Researcher: The target is a DUF6894 domain-containing protein from Methylobacteriaceae. Its site spans a helix, neighbouring strands and nearby loops.

Target sequence: MTIFHFELCRNGERIGPTETRDCPDCGMAFRAARDMIRSLREEDCLPNGAREHTLRVSYVDHSLLFDLPFDLRI

Starting antibody Fv: VH: EVQLVQSGAEVKKPGSSVKVSCKASGYTFTSYYISWVRQAPGQGLEWMGEIDPEDGTTYYAQKFQGRVTITADESTSTAYMELSSLRSEDTAVYYCARGLGKRWALGYWGQGTLVTVSS VL: NFMLTQPHSVSESPGKTVTISCTRSSGSFFYGPAQWYQQRPGSAPTTVIYRNDKRPSGVPDRFSGSIDSSSNSASLTISGLKTEDEADYYCQSGDFSHPYVVFGGGTKLTVL

Predicted complex (target, then binder):
Amino acid sequence: MTIFHFELCRNGERIGPTETRDCPDCGMAFRAARDMIRSLREEDCLPNGAREHTLRVSYVDHSLLFDLPFDLRI
Amino acid sequence: EVQLVQSGAEVKKPGSSVKVSCKASGYTFTSYYISWVRQAPGQGLEWMGEIDPEDGTTYYAQKFQGRVTITADESTSTAYMELSSLRSEDTAVYYCARGLGKRWALGYWGQGTLVTVSS
Amino acid sequence: NFMLTQPHSVSESPGKTVTISCTRSSGSFFYGPAQWYQQRPGSAPTTVIYRNDKRPSGVPDRFSGSIDSSSNSASLTISGLKTEDEADYYCQSGDFSHPYVVFGGGTKLTVL
């Protein structure tokens, strides 16, 4: 289990709180991030649409693992 | 106008199954999840699961995993919830609900279906 | 898994303001927004607040929702209380990493 940080960003700037999750590996962290993107899109919670948003996933030391765009096909 | 109309009340014996229907109208059926929520007499709301009618993907609350089956029929715009191995504690009003967005922010509720499990 | 905790009951006089709390045990209402449902006896629930602070069409503006991130709680506030507001109120939220829905235990509002 490894701790990952999940952060909603707009134009590269964090706009939501940092969420932390224990995941078995980076593959499971990617699946969690995909589910988060899908849920936020499906609830239509993103101001000005999805294009300006990314979901940033990092390790506890803040090293970047993923910076996923919200228009990713998932 | 969005409407969710459920099947009528049922009386069941322990060990049997019940299948409740939820017919949707007034919107594009495949664009929104349908959730199932139950309420035992004098108790609170309890989420059972949901379905994406577009592809049939389901999510079930752990408590009901293995006993509940949620399905959707696009041709009739109808969702179904089947609960098996009924016990007296399954006596409840069963609701279907559709989101205001695609998923869990529920805005439209069916009228409820009373299922009574008694010997 | 997370839990939503509500007071069992609250009461207040007509014309006054009441606030019903809903505390989330883990995760954030930012990523899992709060909904509030009103249920009168013998009736299906109806939505009074969704996405933390939004009202569906037809819900009076005396109903409002808010989030306090420091206590990780959502609140339903009803001002100008009327006797018809006497009902059970449920908060509800979800979790993005395990897409499932959680309801609070419900709060019985009495208008005396």

Modeller: None of these binders has been made or tested, so all structures and binding effects are predictions. Numbering runs sequentially along each chain, not by an antibody scheme.

Researcher: Heavy-chain Tyr33, in CDR-H1, grazes target Glu42. Suppose I claim that Tyr33 to Phe makes a better binder. Do you agree?

Modeller: I disagree; predicted binding is about equal, so the starting design remains the incumbent, our best so far. Phe makes no lasting contact, while heavy-chain Arg103 trades its salt bridge with target Glu42 for contact with Glu43. The hydroxyl seems dispensable.

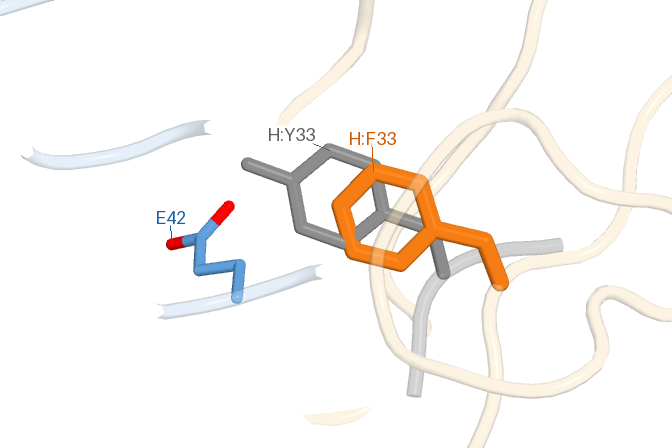
Heavy-chain Tyr33 to Phe near target Glu42, with the old side chain gray, the new one orange and target residues blue. These views use one predicted model apiece and draw its polar contacts as dashes; the description keeps to bonds found in a majority of the models.

Researcher: Can you tell me whether heavy-chain Tyr33 to Gln, at that same glancing contact, damages the interface?

Modeller: No, binding is predicted to hold, and the incumbent stays. Gln does not engage the target. Heavy-chain Arg103 makes the same trade, and it and Trp104 lose backbone hydrogen bonds to target Glu43. A new salt bridge from light-chain Arg51 to that glutamate may compensate.

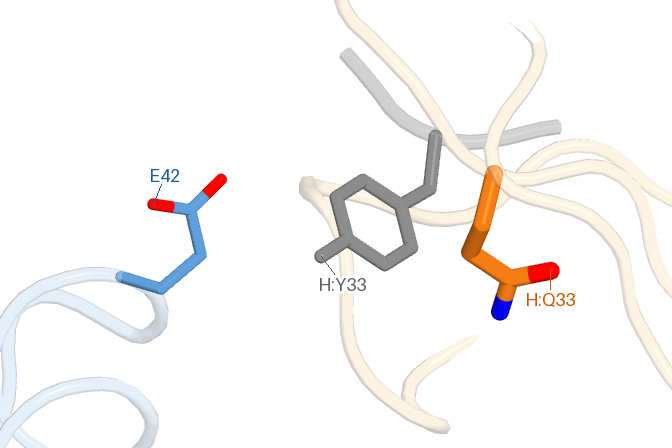
Heavy-chain Tyr33 to Gln near target Glu42.

Researcher: Light-chain Gly27, in CDR-L1, brushes target Glu19. Might Gly27 to Pro bind more poorly?

Modeller: Yes, far poorer binding is expected, with no reliable placement on the target. Proline restricts the backbone and may forbid a loop shape that glycine allows.

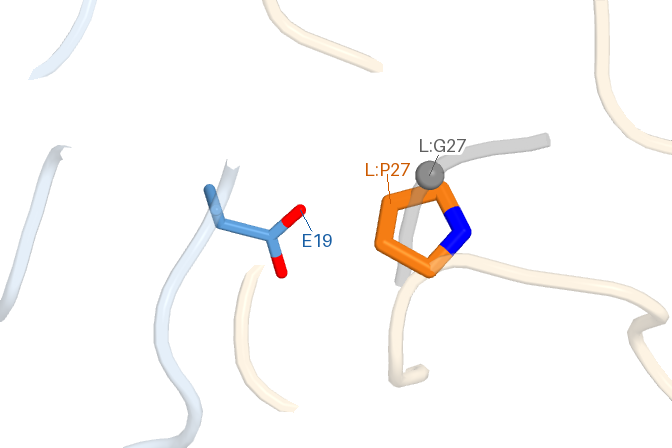
Light-chain Gly27 to Pro near target Glu19.

Researcher: Heavy-chain Gly101, in CDR-H3, just reaches target Glu42. Would Gly101 to Asn be worth keeping?

Modeller: Yes, predicted binding improves, and this candidate becomes the incumbent. Asn has no steady target partner, and heavy-chain Arg103 now lies near target Arg38, a like charge. The contacts do not explain the gain.

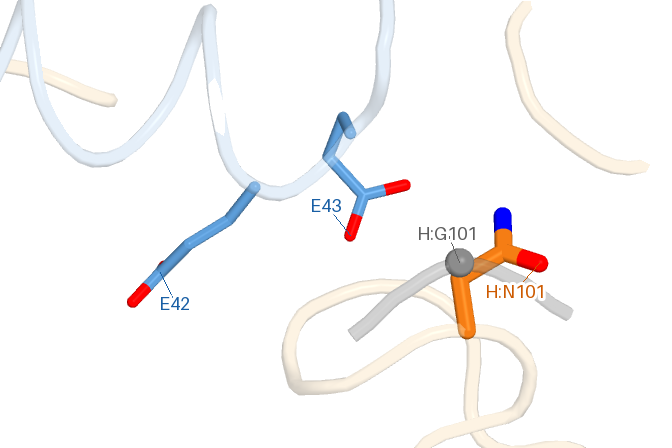
Heavy-chain Gly101 to Asn near target Glu42 and Glu43.

Researcher: Light-chain Phe30, in CDR-L1, rests against target Leu8, Gly16 and Pro17. How would binding shift with Phe30 to Asn?

Modeller: It is predicted to weaken sharply, and no dependable arrangement emerges. A small polar amide is probably a poor substitute for a broad ring on this nonpolar patch.

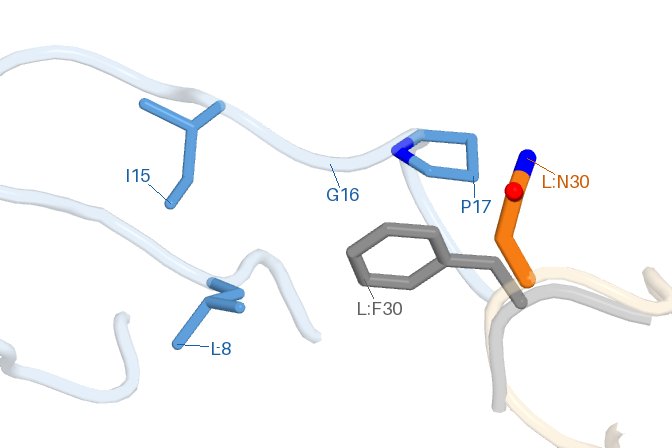
Light-chain Phe30 to Asn, overlaid on the incumbent's pose, with target Leu8, Ile15, Gly16 and Pro17.

Researcher: Neighbouring light-chain Tyr31 hydrogen-bonds to the backbone of target Leu8 and Pro17, and lies against both, plus Glu19 and Met36. Tyr31 to Ser beats the incumbent: agree or disagree?

Modeller: Disagree; modelled binding is worse. Ser hydrogen-bonds to target Glu19 and Arg21 and still touches Met36, but apparently cannot replace tyrosine's reach and bulk. Light-chain Ser28 also loses its backbone hydrogen bond to target Glu19, and light-chain Phe30 its contact with target Gly16.

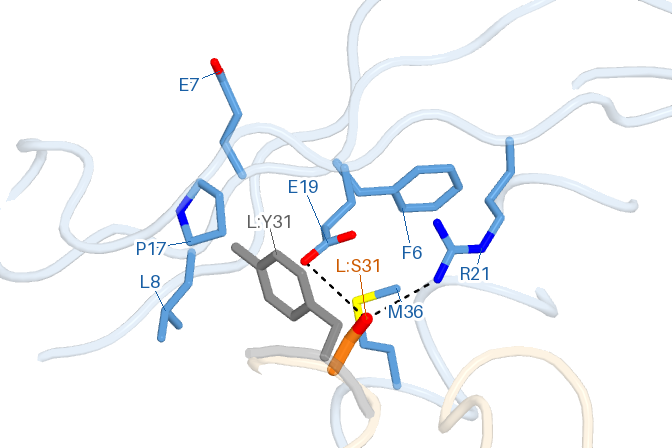
Light-chain Tyr31 to Ser near target Leu8, Pro17, Glu19, Arg21 and Met36.

Researcher: Heavy-chain Ala105, in CDR-H3, has no persistent target contact. Does Ala105 to Ser harm the interface?

Modeller: No, computed binding holds about level, and the incumbent stays. Ser hydrogen-bonds to target Glu43 through backbone and side chain, perhaps only repaying the cost of displacing water.

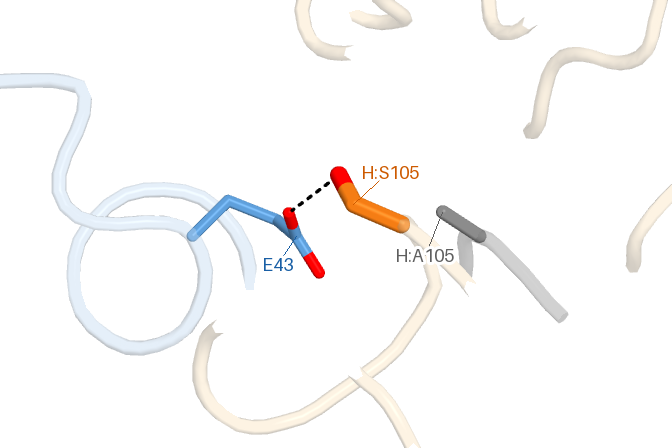
Heavy-chain Ala105 to Ser near target Glu43.

Researcher: Light-chain Ser97, in CDR-L3, hydrogen-bonds to target Arg21 and touches Ala32 and Met36 on the helix. Might Ser97 to Arg weaken binding?

Modeller: Yes, much weaker binding is expected, and the complex cannot be modelled with confidence. Arginine probably crowds a small space while bringing positive charge up to target Arg21.

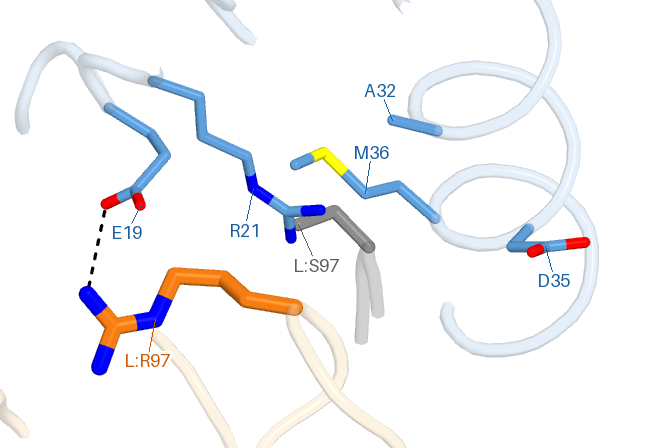
Light-chain Ser97 to Arg near target Arg21, Ala32 and Met36.

Researcher: In the incumbent, heavy-chain Tyr33 skims target Arg38 and Glu42. Would Tyr33 to Arg be worth adopting?

Modeller: No, predicted binding declines. Yet Arg forms a salt bridge with target Glu42, heavy-chain Asn101 hydrogen-bonds to target Glu43, and heavy-chain Arg103 parts from target Arg38. These favorable-looking changes leave the decline unexplained. Since Phe and Gln are tolerated, the charge may carry a hidden cost.

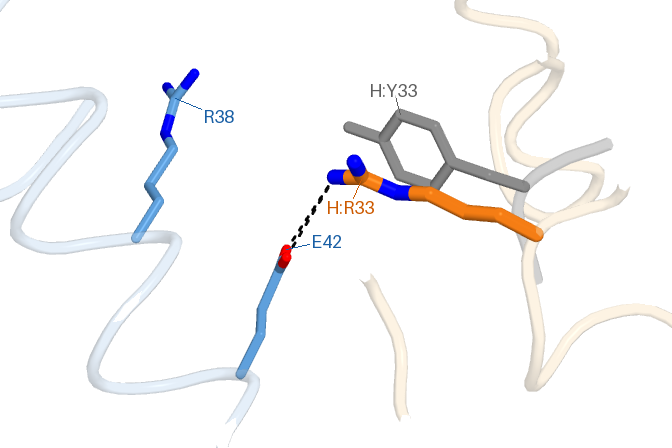
Heavy-chain Tyr33 to Arg near target Arg38 and Glu42.

Researcher: Light-chain Arg51, in CDR-L2, hydrogen-bonds to the backbone of target Glu43 and touches Cys45. How would binding respond to Arg51 to Gly?

Modeller: It is expected to weaken. Gly loses those contacts. Heavy-chain Ala105 gains a backbone hydrogen bond to target Glu43 and light-chain Pro33 meets target Cys45, but these seem not to replace arginine's hold on the helix end.

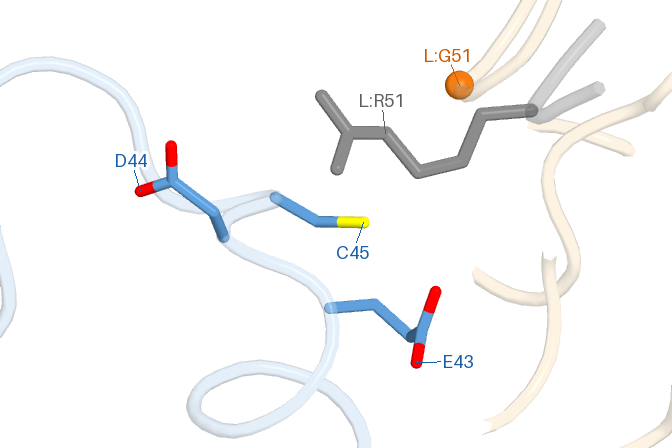
Light-chain Arg51 to Gly near target Glu43, Asp44 and Cys45.

Researcher: Back at light-chain Phe30, over target Leu8, Gly16 and Pro17, would you agree that Phe30 to Val improves on the incumbent?

Modeller: I disagree; predicted binding is far worse, with no trustworthy bound structure. Valine is nonpolar but short and branched, so it probably cannot span the patch.

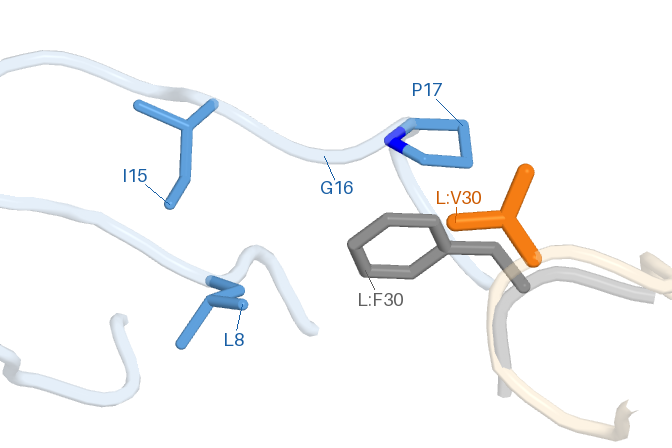
Light-chain Phe30 to Val, overlaid on the incumbent's pose, with target Leu8, Ile15, Gly16 and Pro17.

Researcher: Light-chain Asp95, in CDR-L3, forms a salt bridge with target Arg21. Can you say whether Asp95 to Ala damages the interface?

Modeller: Yes, binding is predicted to suffer. Ala finds no partner, and the lost charge pair is the likely cause, even though heavy-chain Arg103 no longer sits near target Arg38.

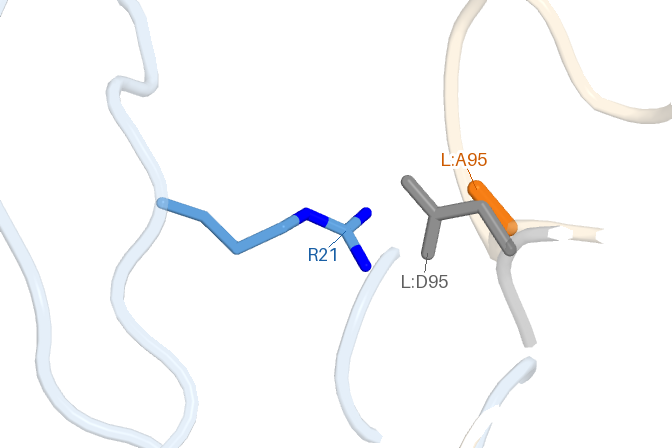
Light-chain Asp95 to Ala near target Arg21.

Researcher: Heavy-chain Lys102, in CDR-H3, leans against target Glu42. Might Lys102 to His bind less well?

Modeller: Yes, a large loss is expected, and the binder's position becomes uncertain. A flexible, positive lysine may suit this acidic stretch better than a shorter, mostly neutral ring.

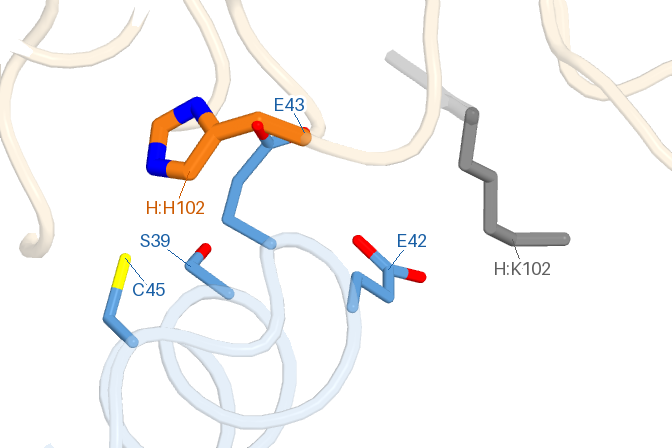
Heavy-chain Lys102 to His, overlaid on the incumbent's pose, with target Ser39, Glu42, Glu43 and Cys45.

Researcher: Would light-chain Phe30 to Leu, where the ring covers target Leu8, Gly16 and Pro17, be worth keeping?

Modeller: No, computed binding falls steeply, again without a credible placement. Taken with Asn and Val, this suggests the patch needs the ring's size and flatness, beyond nonpolar character alone.

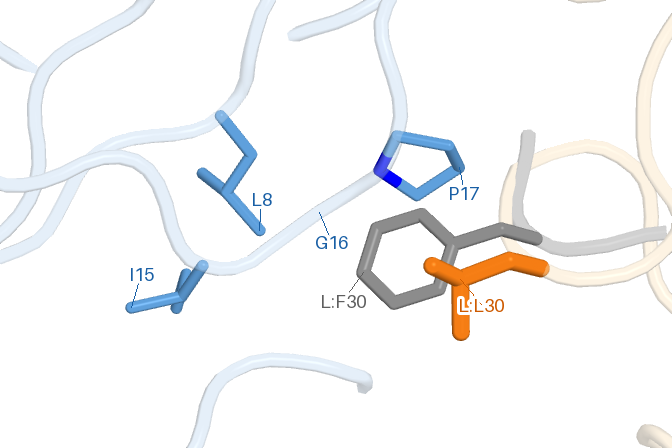
Light-chain Phe30 to Leu, overlaid on the incumbent's pose, with target Leu8, Ile15, Gly16 and Pro17.

Researcher: Light-chain Tyr31 bonds to the target backbone at Leu8 and Pro17 and also contacts Glu19 and Met36. How would Tyr31 to Lys shift binding?

Modeller: It is predicted to weaken greatly, leaving no reliable contacts to inspect. Like Ser, Lys lacks the hydroxyl-tipped ring, and it may also push a charge into partly nonpolar surroundings.

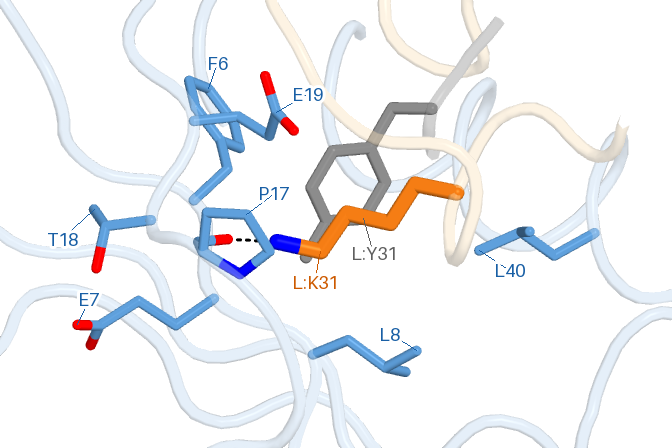
Light-chain Tyr31 to Lys near target Leu8, Pro17, Glu19 and Leu40.

Researcher: Light-chain Phe96, in CDR-L3, lies along target Met36, Ser39, Leu40 and Glu43, its backbone hydrogen-bonding to Met36 and Ser39. Phe96 to Leu gives a better binder: agree or disagree?

Modeller: Disagree; modelled binding is worse. Leu still touches target Met36, Ser39 and Leu40, but loses Glu43 and the hydrogen bonds. The larger ring probably seats the loop better against the helix.

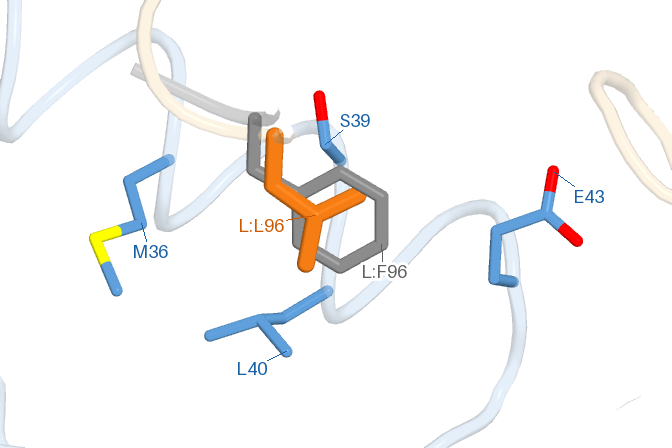
Light-chain Phe96 to Leu near target Met36, Ser39, Leu40 and Glu43.

Researcher: Heavy-chain Trp104, in CDR-H3, sits against target Ser39 and Glu43. Does Trp104 to Tyr damage the interface?

Modeller: No, binding is predicted to benefit, and this candidate becomes the incumbent. Tyr keeps those contacts and adds a hydrogen bond to target Ser39. Heavy-chain Lys102 gains a backbone hydrogen bond to target Glu43, and heavy-chain Arg103 is no longer close to target Arg38. A smaller ring with a hydroxyl may fit this polar part of the helix better.

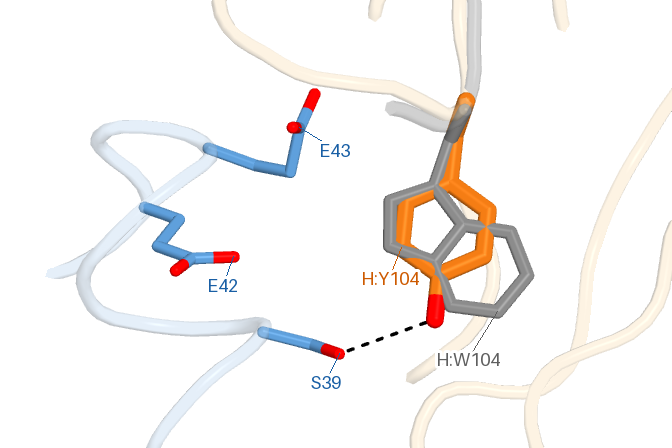
Heavy-chain Trp104 to Tyr near target Ser39, Glu42 and Glu43.

Researcher: Which design is best overall?

Modeller: The one carrying the heavy-chain mutations Gly101 to Asn and Trp104 to Tyr. It is predicted to bind far better than the start, with moderate confidence in its modelled interface.

Final sequence: VH: EVQLVQSGAEVKKPGSSVKVSCKASGYTFTSYYISWVRQAPGQGLEWMGEIDPEDGTTYYAQKFQGRVTITADESTSTAYMELSSLRSEDTAVYYCARGLNKRYALGYWGQGTLVTVSS VL: NFMLTQPHSVSESPGKTVTISCTRSSGSFFYGPAQWYQQRPGSAPTTVIYRNDKRPSGVPDRFSGSIDSSSNSASLTISGLKTEDEADYYCQSGDFSHPYVVFGGGTKLTVL

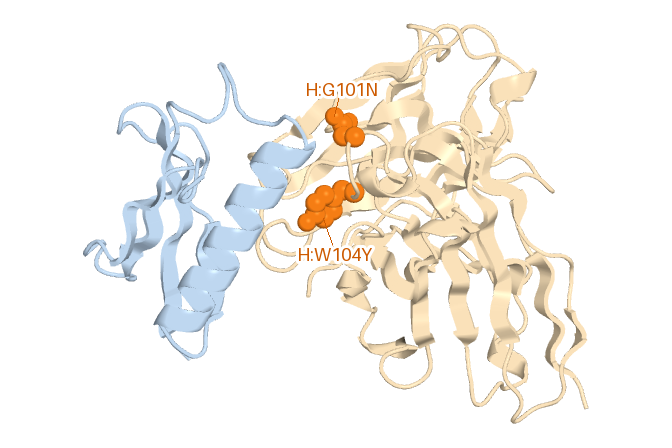
The whole final complex, with the target pale blue, the binder pale orange, and heavy-chain Asn101 and Tyr104 as orange spheres.

Researcher: What does this target want from a binder?

Modeller: The predictions favor an aromatic light-chain core: Phe30 over target Leu8, Gly16 and Pro17, light-chain Tyr31 reaching the target backbone, and light-chain Phe96 along the helix. Around it, they favor acidic Asp95 and small, polar Ser97 on the light chain facing target Arg21, and light-chain Arg51 reaching the backbone at the helix end.

On the heavy chain, they favor Lys102 beside the target's acidic Glu42 and Glu43, heavy-chain Tyr104 bonding to target Ser39, and heavy-chain Asn101, for unclear reasons. Heavy-chain position 33 tolerates Phe or Gln, and position 105 tolerates Ser, without clear gain.

They argue against replacing the light-chain rings, stripping the charged side chains from light-chain Arg51 or Asp95, or putting Pro at light-chain 27, Arg at light-chain 97, Arg at heavy-chain 33 or His at heavy-chain 102. An added hydrogen bond or salt bridge is not enough reason to keep a mutation, since several candidates gain one without any improvement in predicted binding.